User: The target is a PilT protein-like protein from Methanospirillum: MLILFKKKDPAAIEKLKELERNDEMICSTIINILEIFKGAYLSSQIEKNLLQVEEIISSLIHLQIDSGVQEIFGKLSASLLKNGNRIGDIDEVIAAICLAHNQNILTRDSHFNKIPDLSVLSY
The starting binder is an antibody Fv, with heavy and light variable domains: VH: EVQLVESGGGLVQPGGSLRLSCAASGFTLGRYFIHWVRQAPGKGLEWVARILPGISYTNYADSVKGRFTISADTSKNTAYLQMNSLRAEDTAVYYCARTVLTRNGRTLGYWGQGTLVTVSS VL: DIQMTQSPSSLSASVGDRVTITCRASQDIYKNLAWYQQKPGKAPKLLIYSASSLQSGVPSRFSGSGSGTDFTLTISSLQPEDFATYYCQQPRSVPWTFGQGTKVEIK

This is the structural model for those sequences.
Amino acid sequence: MLILFKKKDPAAIEKLKELERNDEMICSTIINILEIFKGAYLSSQIEKNLLQVEEIISSLIHLQIDSGVQEIFGKLSASLLKNGNRIGDIDEVIAAICLAHNQNILTRDSHFNKIPDLSVLSY
Amino acid sequence: EVQLVESGGGLVQPGGSLRLSCAASGFTLGRYFIHWVRQAPGKGLEWVARILPGISYTNYADSVKGRFTISADTSKNTAYLQMNSLRAEDTAVYYCARTVLTRNGRTLGYWGQGTLVTVSS
Amino acid sequence: DIQMTQSPSSLSASVGDRVTITCRASQDIYKNLAWYQQKPGKAPKLLIYSASSLQSGVPSRFSGSGSGTDFTLTISSLQPEDFATYYCQQPRSVPWTFGQGTKVEIK
Repeated sequence: MLILFKKKDPAAIEKLKELERNDEMICSTIINILEIFKGAYLSSQIEKNLLQVEEIISSLIHLQIDSGVQEIFGKLSASLLKNGNRIGDIDEVIAAICLAHNQNILTRDSHFNKIPDLSVLSY
Repeated sequence: EVQLVESGGGLVQPGGSLRLSCAASGFTLGRYFIHWVRQAPGKGLEWVARILPGISYTNYADSVKGRFTISADTSKNTAYLQMNSLRAEDTAVYYCARTVLTRNGRTLGYWGQGTLVTVSS
Repeated sequence: DIQMTQSPSSLSASVGDRVTITCRASQDIYKNLAWYQQKPGKAPKLLIYSASSLQSGVPSRFSGSGSGTDFTLTISSLQPEDFATYYCQQPRSVPWTFGQGTKVEIK
């Protein structure tokens, strides 16, 4: 299972389609959804891209921020801060969601490699 | 080579305490979830607890919550299971195990040989 | 909690036979299923992860299939060293849970 954390762009969409063709379980979070919507409104074809966004979102499994995520985020973020390995609050929330829900991450952002017990797939 | 070696098992009276150790080698303890899984004589496998030592994040099975504490000492590359208020039903071989990261999640790919805990009067 | 139910609880088969073991989850776990082999006096050994992916070093006669709630482990041609107990396990959510096991005996 993979969490898609990229802003909407053609490469990310093409990778998503490849994963769906391969019967991969694909997850999202409210954070990923917000980033994708922001990307659509920054594009030159807002209405076309919003239709694509709605199609993508309807096919994803949405992981919740529950009490388990709260605890692991606090411990993870504090540990990274103490070790000088911060990757940013938003990305640390995404990492905590992955750890709490036994998921990995699909991203081009290599700083997620700093997260213990997290597999990072690139595209 | 990844290895996990459990120790500290033995005979203990009901209500007693025991601390198990899981000595790790071939990897950095803080980078992976470490699990304890137990198996009562002639029975199946039962998940007990896990810790991600780098961030001290833990989870417990309901059957042991409040009585068992999982911990780790990264300077010794060793995880621990402190077992208090032991009961006869805690009699089992206790395995420590480490995750292997897969494309779709985490599974238990590395296991120690186990240590026997017997709770009997 | 997610319950895992295996079938059968035991079976006997001859060397060369095709053996099939089934596992059912009480909830949709997608492809979050592992299979383990355990020989007497030994620790469990991971065979299959993600329902169908073969762990490194595991013979190709082992295969897994299924998704959702119904899963199958198949041994295509049973060998003498395959005498063991087999467990399915879900790593989808805490608490992680195992099936009750299937004992495979070689005639």
Where does it sit?

Advisor: Its heavy loops cover the target helix around Lys75 and the loops carrying Asn102 and Asp117, while the light chain reaches Asp23, Met25, Ile61 and Asn102. Binder residues take H: or L:, target residues have no prefix, and numbering is sequential along each chain. All structures and binding outcomes here are computer predictions, not measurements. Each variant is compared with the reference, the best design so far.

User: What do H:p.Gly54Ser, H:p.Leu101Asn and L:p.Asn32Tyr do together?

Advisor: H:Gly54 makes a backbone hydrogen bond to Ser79, H:Leu101 packs against Asp117, and L:Asn32 grazes Met25. Predicted affinity falls sharply, so the start remains the reference. No reliable pose emerges, leaving the cause unexplained.

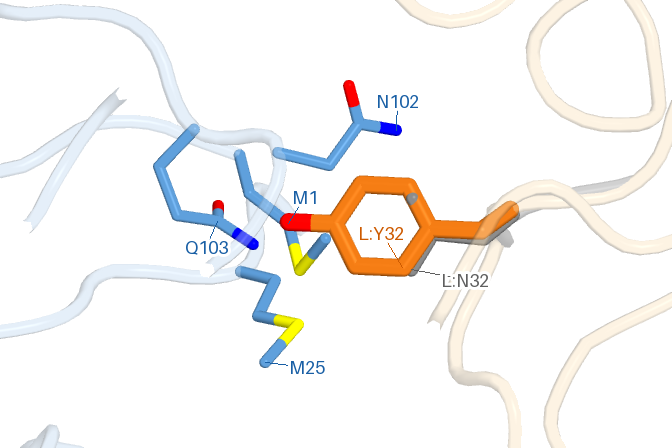
L:p.Asn32Tyr overlaid on the earlier pose near Met25, Asn102 and Gln103, with the old side chain gray, the new orange and target residues blue. These views use one predicted model apiece and draw its polar contacts as dashes; the description keeps to bonds found in a majority of the models.

User: And H:p.Gly54Ser with H:p.Arg103Gly?

Advisor: H:Gly54 bonds to Ser79 as described. H:Arg103 forms a salt bridge with Glu24, lies against Leu121 and bonds to Asn104 through its backbone. The variant is a better predicted binder and becomes the reference. Both backbone bonds survive, while the arginine's side-chain contacts vanish. Glycine may let the loop settle more comfortably, though neither mutation is isolated.

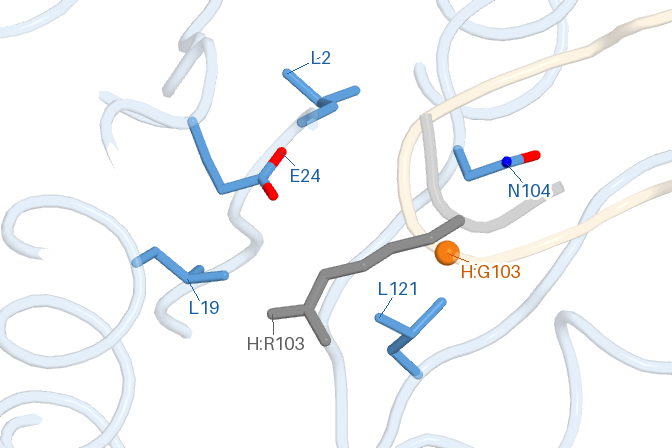
H:p.Arg103Gly near Glu24, Asn104 and Leu121.

User: What about H:p.Leu52His, L:p.Pro91Thr and L:p.Trp96Tyr?

Advisor: H:Leu52 rests on Pro116, the L:Pro91 backbone bonds to Asn102, and L:Trp96 brushes that same asparagine. The set is predicted to destabilize the complex severely and is dropped. The new contacts are uncertain, but polar histidine may suit Pro116's nonpolar ring poorly, and losing L:Pro91 may loosen its loop.

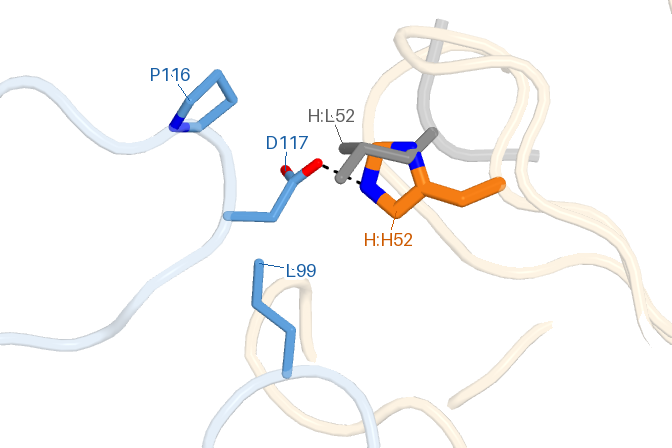
H:p.Leu52His near Leu99, Pro116 and Asp117.

User: How do H:p.Tyr32Leu, H:p.Phe33Val and H:p.Arg106Thr fare?

Advisor: All three positions meet Asp117: H:Tyr32 faintly, H:Phe33 by packing and a backbone bond, and H:Arg106 by a salt bridge. The arginine also bonds to the backbones of Asn102, Gln103 and Asp117. The combination is computed to be highly unfavorable, and the reference stands. No dependable pose results; the smaller side chains probably leave Asp117 less covered and without its positive partner.

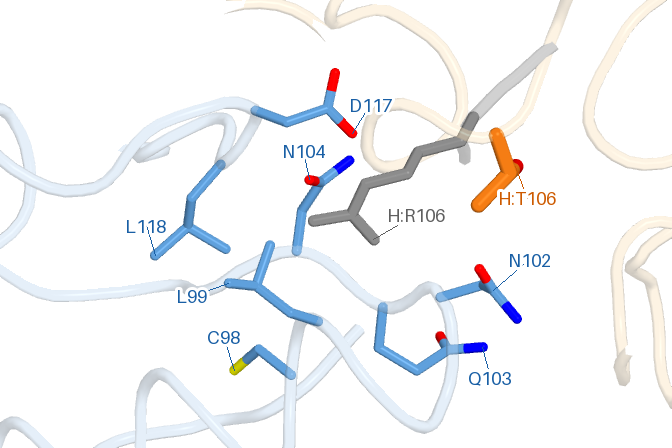
H:p.Arg106Thr overlaid on the earlier pose near Asn102, Gln103 and Asp117.

User: Suppose we combine H:p.Ser54Gly, H:p.Ile55Leu and L:p.Ser93Leu?

Advisor: The H:Ser54 backbone bonds to Ser79, H:Ile55 nestles against Lys75 and Leu76, and L:Ser93 skims Asn102. This is a much poorer predicted binder and is set aside. Its placement is unresolved. Isoleucine's particular branching may matter against the helix, but either other mutation could be responsible.

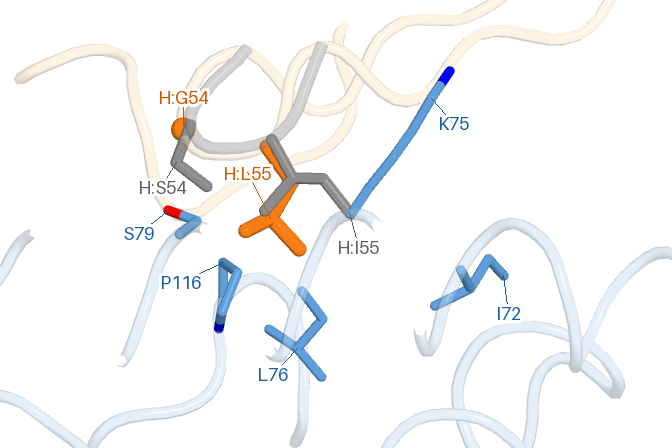
H:p.Ile55Leu and H:p.Ser54Gly overlaid on the earlier pose near Lys75, Leu76 and Ser79.

User: What happens with H:p.Thr99Asp and H:p.Leu101Thr?

Advisor: H:Thr99 hydrogen-bonds to Asp117, and H:Leu101 lies along Asp117, Leu118 and Ser119. The pair is predicted to be very harmful and is not kept. There is no trustworthy pose, but replacing a hydroxyl with a carboxylate beside Asp117 plausibly trades a hydrogen bond for charge repulsion.

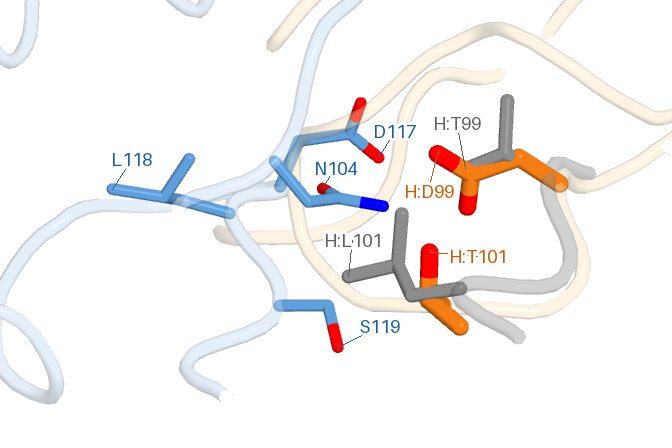
H:p.Leu101Thr and H:p.Thr99Asp overlaid on the earlier pose near Asp117, Leu118 and Ser119.

User: And H:p.Tyr32Thr, H:p.Ile55Thr and L:p.Lys31Leu?

Advisor: H:Tyr32 grazes Asp117, H:Ile55 covers Lys75 and Leu76, and L:Lys31 touches Asp23 while bonding to the Asn22 backbone. Predicted affinity falls steeply, leaving the reference unchanged. With no settled pose, one can only infer that threonine offers the helix too little nonpolar surface, or that leucine cannot replace lysine's polar contact.

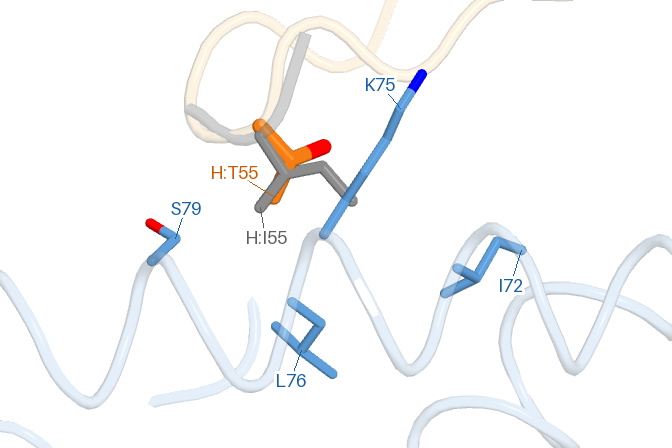
H:p.Ile55Thr overlaid on the earlier pose near Lys75, Leu76 and Ser79.

User: What comes of H:p.Leu101Asn, H:p.Thr107Ile and L:p.Asn32Tyr?

Advisor: H:Leu101 packs along Asp117 to Ser119, H:Thr107 has no lasting target contact, and L:Asn32 bonds to Gln103. These mutations are predicted to stabilize the complex, and all three enter the reference.

H:Asn101 hydrogen-bonds to Asn104 and Asp117 and touches Ser119. L:Tyr32 packs against Met25, Asn102 and Gln103, bonding to Gln103 and the His101 backbone. H:Ile107 still makes no steady contact. Elsewhere, H:Arg31 gains contacts with Ile115 and Pro116, while H:Arg50 loses a bond to Asn102. An amide likely suits this polar pocket, and the aromatic ring may fill spare room. Yet both appear in the first variant, which differs only in retaining H:Arg103 and H:Thr107, so their value seems to depend on the surrounding loop.

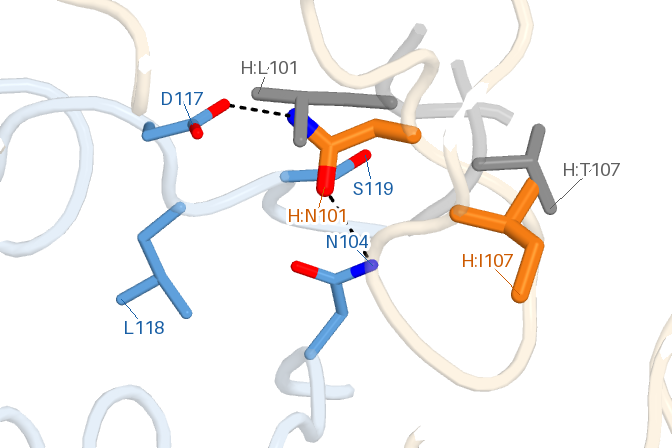
H:p.Leu101Asn and H:p.Thr107Ile, with Asn104, Asp117 and Ser119.

User: How about H:p.Arg31Ala with H:p.Tyr57Met?

Advisor: H:Arg31 bonds to the backbones of Asn113, Ile115 and Asp117 and leans on Pro116. H:Tyr57 spans Glu71, Ile72 and Lys75. The pair is computed to be strongly unfavorable and is discarded. Alanine merely brushes Asp117, and methionine keeps Ile72 and Lys75 but loses Glu71. Arginine's reach and the ring's breadth may both matter.

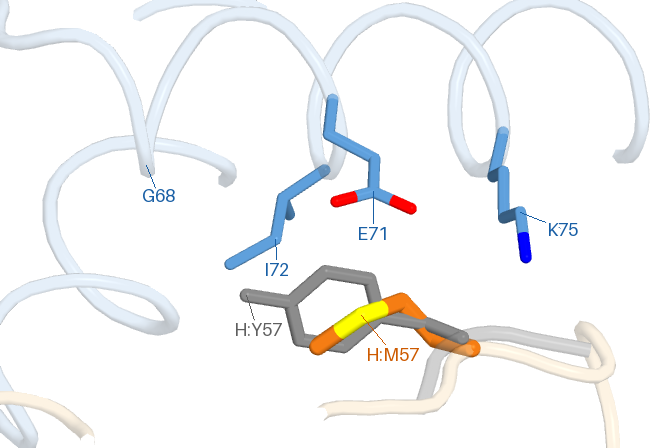
H:p.Tyr57Met near Glu71, Ile72 and Lys75.

User: What do H:p.Tyr32Trp, H:p.Thr99Asn and L:p.Lys31Val give?

Advisor: H:Tyr32 sits at the edge of Asp117, H:Thr99 bonds to it, and L:Lys31 holds Asp23 by a salt bridge and a bond to its backbone. The result is a far poorer predicted binder, so the reference stays. No clear pose is found. Valine cannot pair with an acid, and the larger heavy-chain residues may crowd Asp117.

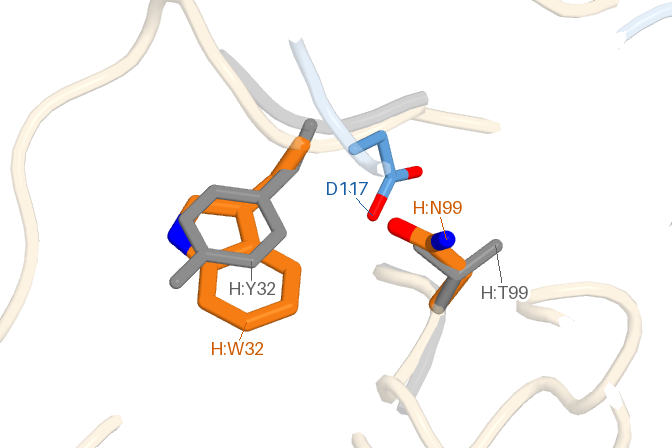
H:p.Tyr32Trp and H:p.Thr99Asn overlaid on the earlier pose near Asp117.

User: And H:p.Tyr32Met with L:p.Tyr30Phe?

Advisor: H:Tyr32 only skims Asp117, and L:Tyr30 rests against Ile61. The mutations are predicted to destabilize the complex greatly and are not adopted. The pose becomes uncertain, and the old contacts do not explain so large an effect. Every variant replacing H:Tyr32 fares badly, suggesting it supports its loop, though it never changes alone.

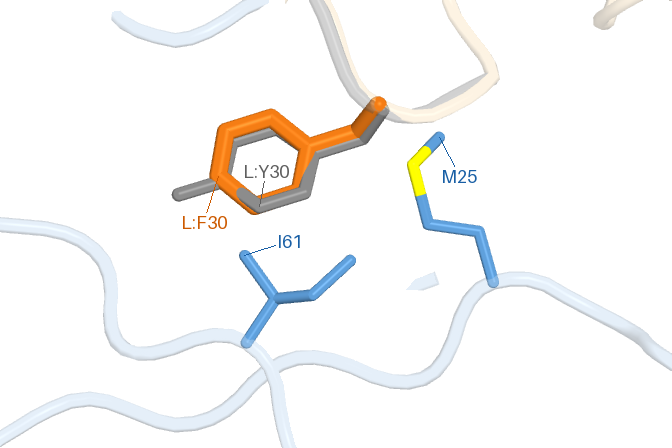
L:p.Tyr30Phe overlaid on the earlier pose near Met25 and Ile61.

User: What about H:p.Ile55Tyr, H:p.Asn104Tyr and H:p.Gly105Thr?

Advisor: H:Ile55 packs against Lys75, Leu76 and Ser79. H:Asn104 bonds to Glu24 and the Met1 backbone and touches Met25, while H:Gly105 lies lightly along target Asn102 to Asn104. Predicted affinity falls a long way, and the reference holds. No convincing pose remains; all three replacements add bulk, which these spots may not accommodate.

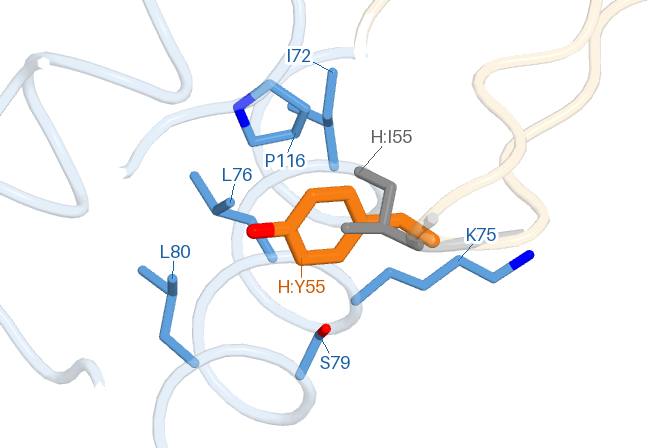
H:p.Ile55Tyr overlaid on the earlier pose near Lys75, Leu76 and Ser79.

User: How do H:p.Arg31Leu, H:p.Arg106Ser and L:p.Pro91Tyr behave?

Advisor: H:Arg31 engages Asn113 and Ile115 to Asp117. H:Arg106 bonds to Asn102, Asn104 and the backbones of Cys98, Gln103 and Asp117, and packs against Leu99. The L:Pro91 backbone bonds to Asn102. The trio is predicted to be severely harmful and is left behind. H:Leu31 and H:Ser106 keep only backbone bonds, to Asp117 and Asn102 respectively, and L:Tyr91 just grazes Asn102. New backbone bonds from H:Gly103 and H:Gly105 to Asn104 apparently cannot compensate.

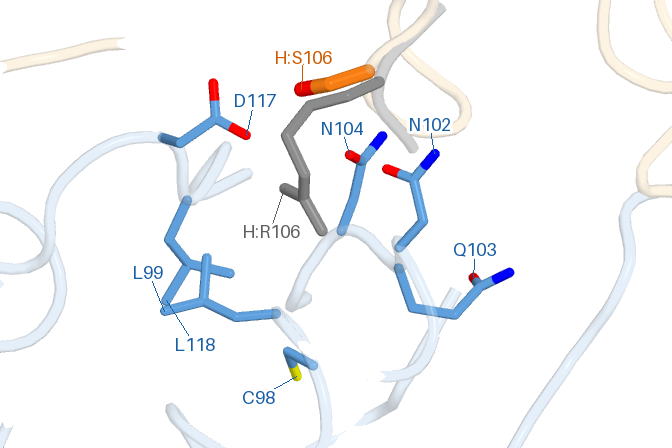
H:p.Arg106Ser near Cys98, Asn102, Asn104 and Asp117.

User: And H:p.Arg106Leu with L:p.Tyr30Gly?

Advisor: H:Arg106 makes that same network, and L:Tyr30 covers Ile61. This variant is computed to be very unfavorable and is not retained. Leucine touches Asp117 and keeps the backbone bond to Asn102, but its side chain cannot donate hydrogen bonds. Glycine loses Ile61 and barely reaches Met25. H:Asn101 also loses both its bonds, suggesting that the pocket's contacts support one another.

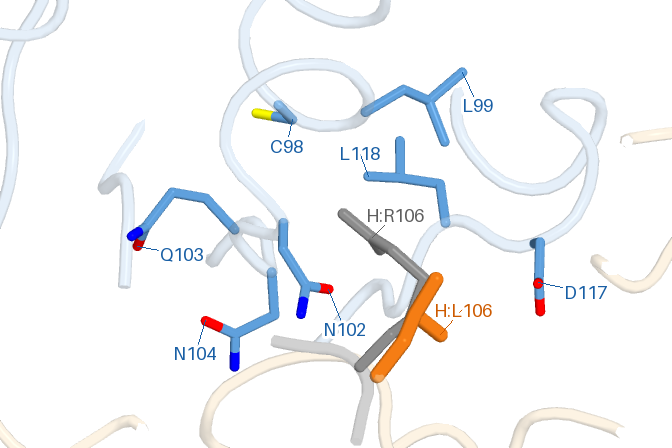
H:p.Arg106Leu near Cys98, Asn102, Asn104 and Asp117.

User: Which design is best overall, and what does this target want?

Advisor: The best carries H:p.Gly54Ser, H:p.Leu101Asn, H:p.Arg103Gly, H:p.Thr107Ile and L:p.Asn32Tyr. It is a far better predicted binder than the start, with a moderately confident interface.
Its sequence is: VH: EVQLVESGGGLVQPGGSLRLSCAASGFTLGRYFIHWVRQAPGKGLEWVARILPSISYTNYADSVKGRFTISADTSKNTAYLQMNSLRAEDTAVYYCARTVNTGNGRILGYWGQGTLVTVSS VL: DIQMTQSPSSLSASVGDRVTITCRASQDIYKYLAWYQQKPGKAPKLLIYSASSLQSGVPSRFSGSGSGTDFTLTISSLQPEDFATYYCQQPRSVPWTFGQGTKVEIK

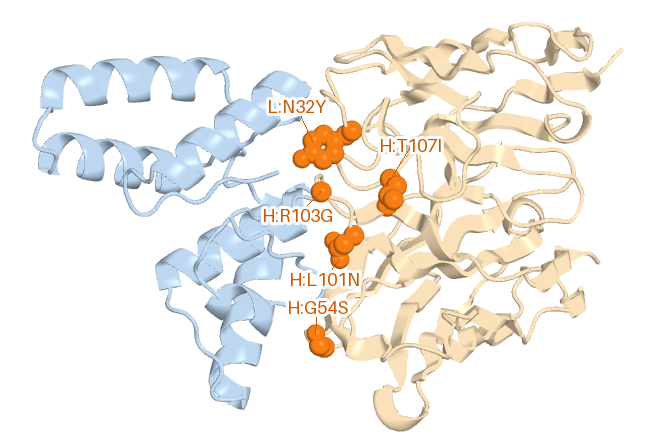
The final complex, with the target pale blue, the binder pale orange and side chains differing from the start as orange spheres.

The predictions favor hydrogen-bond donors around Asp117 and Asn104: long, positive H:Arg106, compact H:Thr99 and the amide of H:Asn101, with H:Gly103 in the same loop. H:Arg31 reaches the neighboring target backbone, and H:Phe33 covers Asp117. Nonpolar H:Leu52 suits Pro116, while branched H:Ile55 and aromatic H:Tyr57 fit the Lys75 helix. On the light chain, they favor tyrosines at L:30 and L:32 against Ile61 and Met25, positive L:Lys31 at Asp23, and L:Pro91 beside Asn102.

They disfavor an acid next to Asp117, replacing H:Arg31, H:Arg106, H:Tyr32 or H:Ile55, and adding bulk at H:104 and H:105. Since every variant combines mutations, these preferences for individual positions remain inferences.